The target is an ankyrin repeat protein from Rotaria.

Target sequence: MLYDIIFSAINSDVDSTQSEVEQQTELMYKDNTIWTAVFNADKTAIDHLIDIDPDIINARGAVGECPIHMLFLYATGKHLEIARDLIMRFPIIVTQIYNKPTYYGENILHIAIVKRETAMVEWLLNNDYLEPYREQLLTATATGDFFEIGKPSYYGETPLGFACCTNQWDIVEILLKYGADMNLVSKEENIEC

Starting minibinder sequence: MSRRRARRKIEERLERIEEILEESDPDDEEALDEIEALHHQILKADALIRLATPEDDAADAAR

Nothing here has been measured; every structure and every effect on binding is a prediction.

The first mutant is p.Leu21Arg, and predicted affinity falls sharply. Leu21, in the binder's first helix, rests against target Tyr3, whereas with arginine the binder cannot be placed reliably. A long, positively charged side chain seems poorly tolerated here, and Leu21 stays.

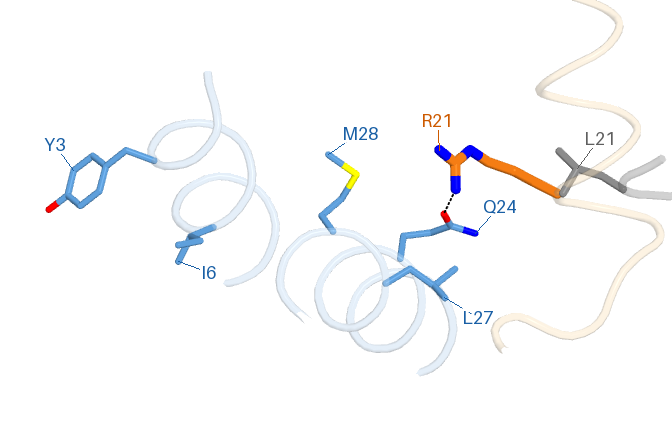
The p.Leu21Arg site, with the old side chain in gray, the new one in orange, and target residues including Tyr3, Ile6 and Gln24 in blue. Dashes in these pictures mark polar contacts in a single prediction; the discussion ignores those that don't recur across predictions.

With p.Ile17Met, one turn earlier, computed binding is essentially unchanged. Ile17 touches target Ile6, while methionine finds no lasting partner, so that hydrophobic contact probably contributes little. The substitution is not kept.

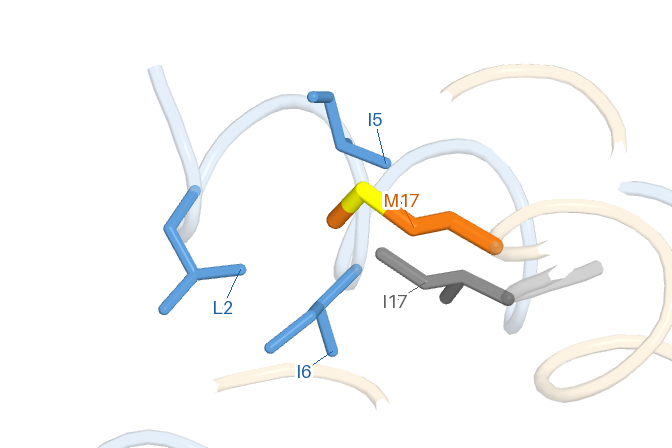
The p.Ile17Met site with target Leu2, Ile5 and Ile6.

Predicted affinity decreases with p.Leu48Glu, in the second helix. Leu48 lies against the rings of target Phe147 and Tyr154, and the mutant has no dependable binding geometry. The likely cost is burying a carboxylate on an aromatic surface, and leucine is retained.

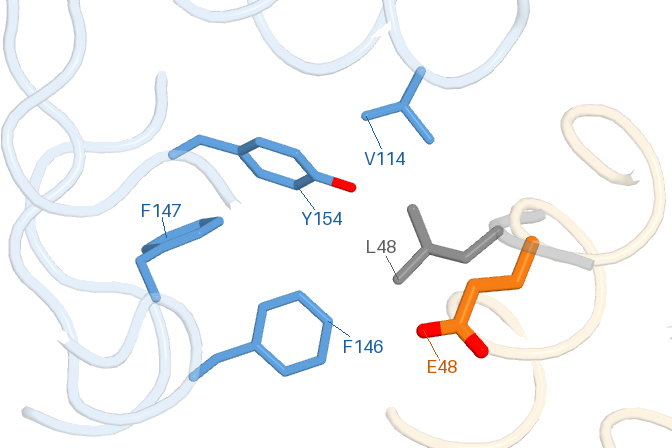
The p.Leu48Glu site with target Val114, Phe146, Phe147 and Tyr154.

In p.Glu36Val + p.Leu51Met, the modelled interface deteriorates badly. Both positions are in the second helix: Glu36 only grazes target Ala62, while Leu51 nestles among target Val114, Arg116 and Thr166. The mutant gives no trustworthy complex to inspect. Leu51's fuller contacts make its replacement the more natural suspect, but the two effects cannot be separated, and both substitutions are dropped.

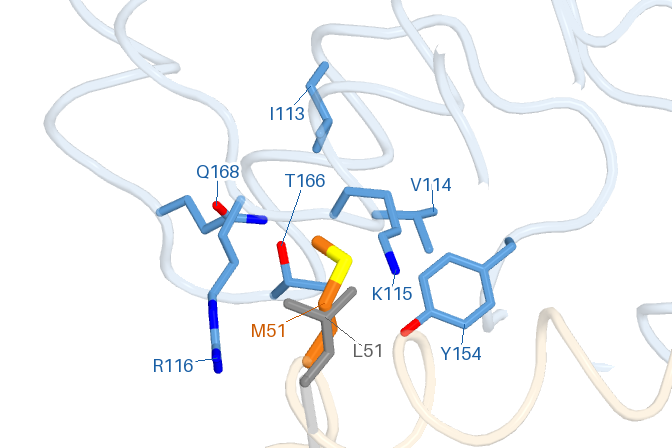
The p.Leu51Met substitution, overlaid on the parent's pose, with target residues including Val114, Arg116 and Thr166.

Next is p.Leu21Asp, for which computed binding goes up. The contact with target Tyr3 disappears and aspartate makes no stable replacement, but binder His39 now meets target Met28 and Tyr29. Leucine is evidently dispensable, so the arginine result probably reflects charge or length. A short, acidic side chain may let the binder settle more favorably, although that is an inference. This mutant becomes the parent sequence.

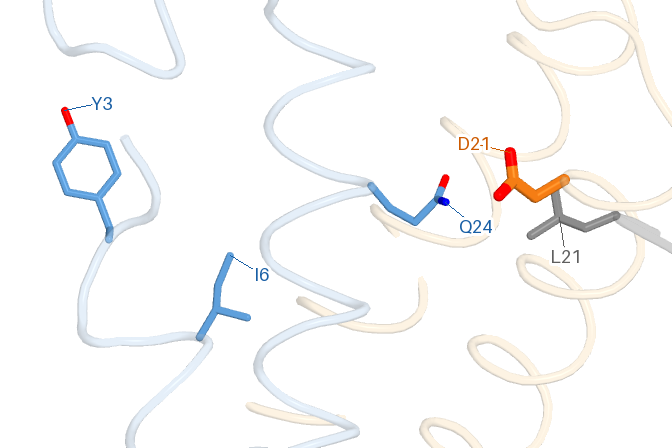
The p.Leu21Asp site with target Tyr3, Ile6 and Gln24.

On that background, p.Lys44Tyr increases predicted affinity. Lys44, in the second helix, lies against target Tyr103 and Phe146 and forms a salt bridge with Glu106. Tyrosine keeps all those partners, now hydrogen-bonding to Glu106, and also reaches target Val114 and Phe147. Its ring plausibly fills this largely aromatic site better while still offering the carboxylate a polar partner. The binder also shifts, and His39 loses its contacts with target Thr25, Met28 and Tyr29. Tyr44 joins Asp21 in the parent sequence.

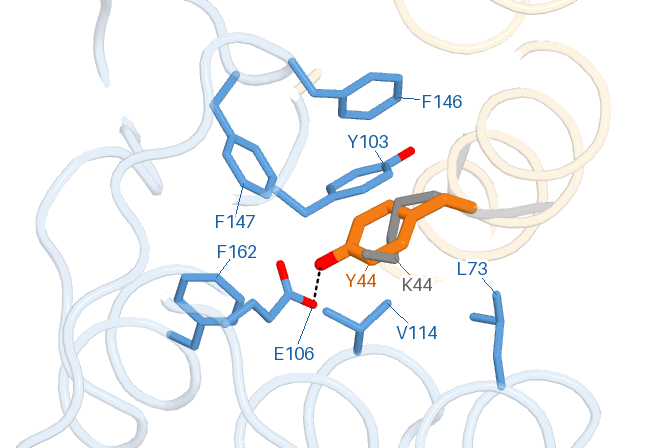
The p.Lys44Tyr site with target residues including Tyr103, Glu106, Val114, Phe146 and Phe147.

Computed binding goes down with p.Leu43Asn + p.Arg50Ser, both in the second helix. Leu43 covers target Leu73 and Tyr74, whereas the polar asparagine retains only Leu73. Ser50 removes a positive charge from beside target Lys115 and makes a backbone hydrogen bond to target Arg116, which looks helpful. Lost hydrophobic contact at position 43 is thus the likelier cause, though neither substitution is tested alone. Neither is kept.

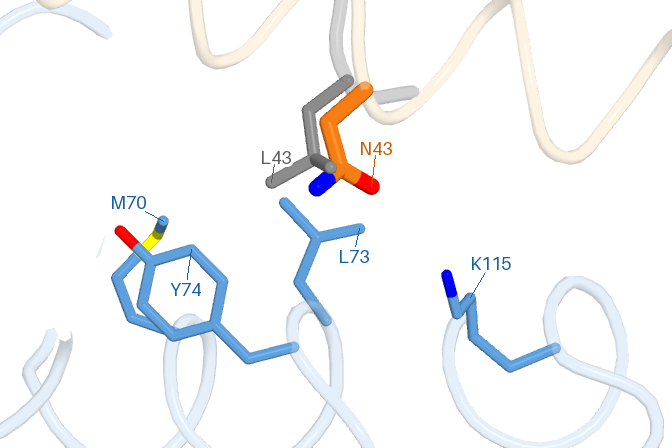
The p.Leu43Asn site with target Met70, Leu73, Tyr74 and Lys115.

For p.Ala45Thr, predicted affinity falls. Either side chain merely brushes target Phe146, and the losses appear elsewhere: binder Lys9 no longer touches Phe146 or hydrogen-bonds to its backbone, and binder His40 loses target Glu65. A beta-branched residue may disturb the second helix or its neighbors, and alanine remains.

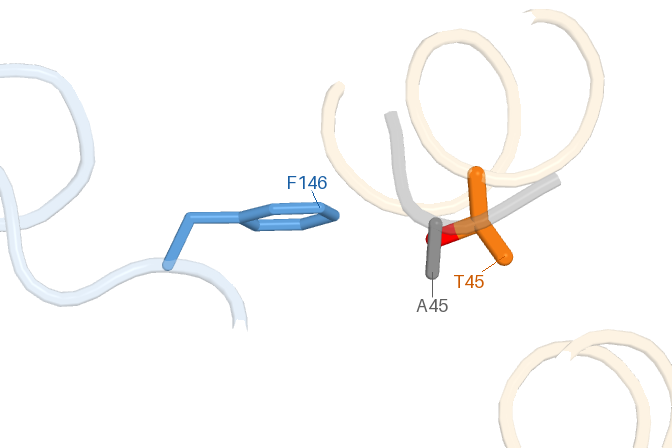
The p.Ala45Thr site with target Phe146.

The mutant p.Gln41Ile shows a large decrease in predicted affinity and is discarded. Isoleucine touches the same target residues as glutamine, Thr102, Tyr103 and Phe146, but the binder moves, its Leu48 gaining target Phe146 and its Thr53 losing target Thr166. Branching close to the second helix's backbone may be responsible, but the contacts alone do not explain so large a drop.

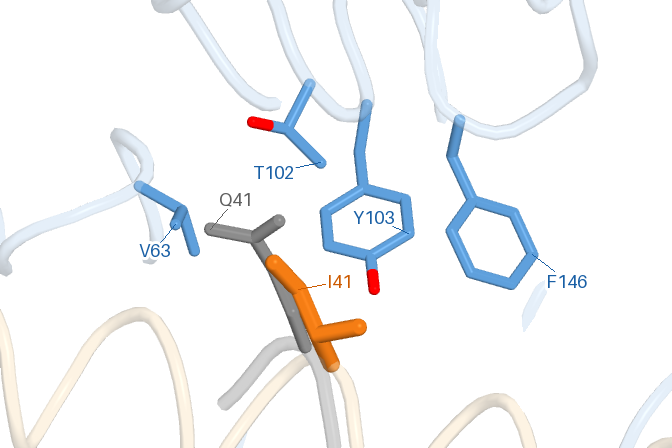
The p.Gln41Ile site with target Val63, Thr102, Tyr103 and Phe146.

With p.His39Glu, predicted affinity holds level. In the current parent sequence, this second-helix histidine has no persistent target partner, and glutamate finds none either. His39 is left in place.

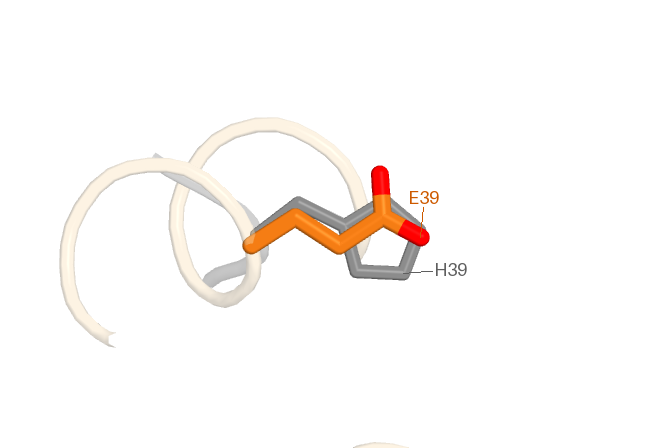
The p.His39Glu site, with no target residue near enough to draw.

In the third helix, p.Asp56Glu leaves computed binding about where it was. Aspartate has no regular contact with the target, and the longer glutamate just reaches target Cys165, apparently too lightly to matter. The parent sequence stands.

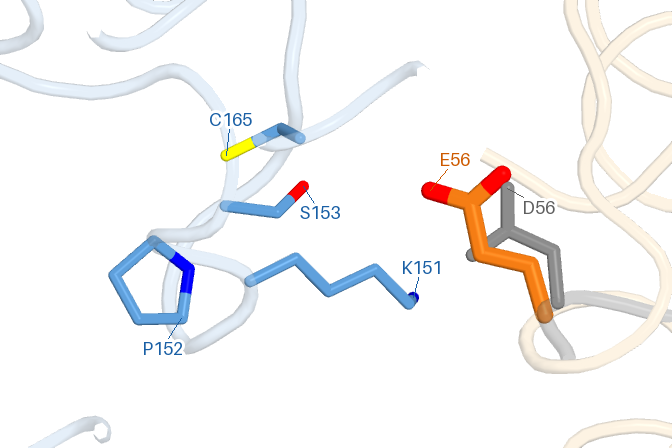
The p.Asp56Glu site with target Lys151, Pro152, Ser153 and Cys165.

The modelled interface deteriorates severely with p.Ala47Glu, in the second helix. Alanine sits lightly against target Val114 and Lys115. Glutamate presses on both and forms a salt bridge with Lys115, but the binder is displaced. There is probably too little room for it in the original arrangement, and the new ion pair does not compensate. Ala47 stays.

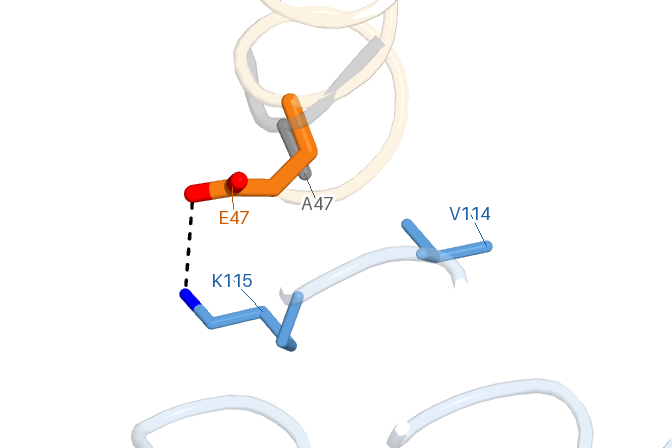
The p.Ala47Glu site with target Val114 and Lys115.

The substitution p.Ile49Ala makes no appreciable difference to predicted affinity. Neither side chain engages the target consistently, which suggests that this second-helix position lies outside the binding face. Neighboring Leu48 picks up target Val114 without evident benefit, and the change is not adopted.

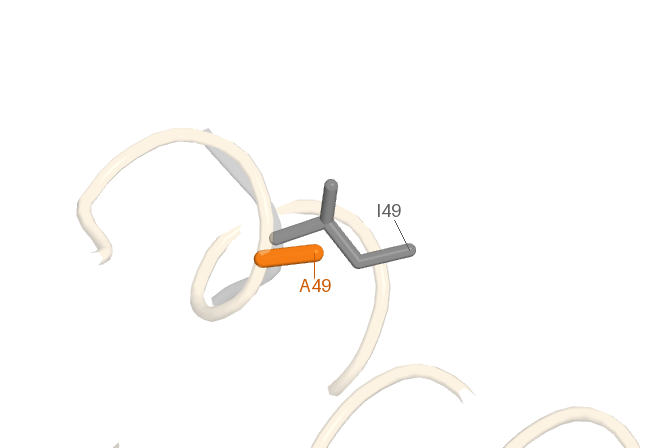
The p.Ile49Ala site, with no target residue within drawing distance.

In the first helix, p.Arg5Tyr sends computed binding down. Arg5 only skims target Glu148 in the parent sequence, and tyrosine hydrogen-bonds to it. Other contacts rearrange, however. Binder Met1 and Lys9 gain target Phe147, while Lys9 stops resting on target Phe146, Tyr44 loses target Phe147, and Thr53 loses target Thr166. These losses seem to outweigh the new bond, and arginine is retained.

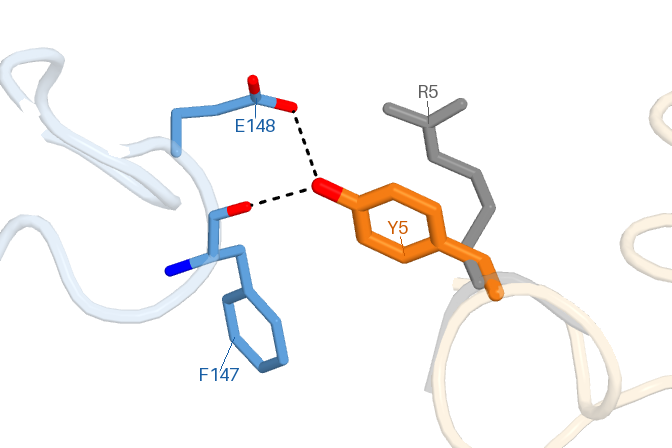
The p.Arg5Tyr site with target Phe147 and Glu148.

With p.His39Glu + p.Arg63Gln, predicted affinity rises, and both are carried forward. Position 39 still has no stable target contact. At the binder's C-terminus, Arg63 has none either, while Gln63 lightly touches target Lys151. Because p.His39Glu alone is neutral on the same parent sequence, the gain points to Gln63, by itself or together with Glu39. Removing a positive charge near Lys151 may help, but such a faint contact is an incomplete explanation.

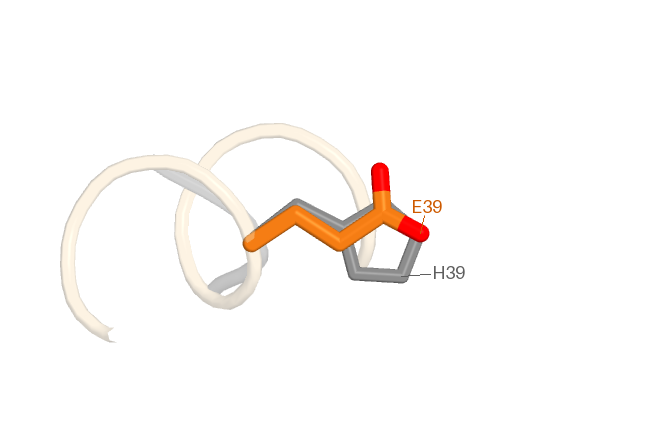
The p.His39Glu site in the double mutant, with no target residue close enough to show.

The best design overall is p.Leu21Asp + p.His39Glu + p.Lys44Tyr + p.Arg63Gln. Its predicted affinity is far above that of the starting design, and its interface is modelled with confidence.

Final sequence: MSRRRARRKIEERLERIEEIDEESDPDDEEALDEIEALEHQILYADALIRLATPEDDAADAAQ

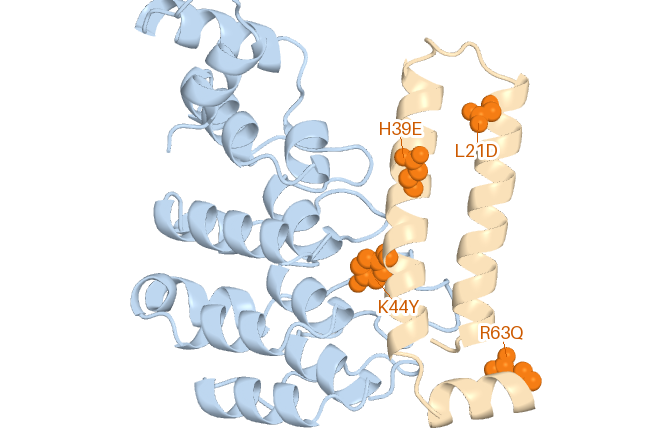
The final complex, with the target in pale blue, the binder in pale orange, and side chains that differ from the start as orange spheres.

The predictions favor a binder whose second helix carries the interface. His40 sits among target Val63, Glu65, Met70, Leu73 and Tyr103 and hydrogen-bonds to Tyr98, although no substitution tests it. At position 44, tyrosine is preferred to lysine, bringing a ring to target Tyr103, Phe146 and Phe147 and a hydrogen bond to Glu106. Leucine suits position 48, against target Tyr154, and probably positions 43 and 51, where the evidence comes from double mutants. Position 41 does better with glutamine than isoleucine, and positions 45 and 47 appear to need small side chains.

Around this core, the models favor keeping basic Arg5 and Lys9, which both pair with target Glu148 in the final complex, along with aspartate at 21 and glutamine at 63, the latter tested only alongside Glu39. They disfavor arginine at 21, tyrosine at 5, glutamate at 47 or 48, and the beta-branched residues tried at 41 and 45. An added salt bridge or hydrogen bond does not ensure higher predicted affinity, since it can come at the expense of the surrounding fit.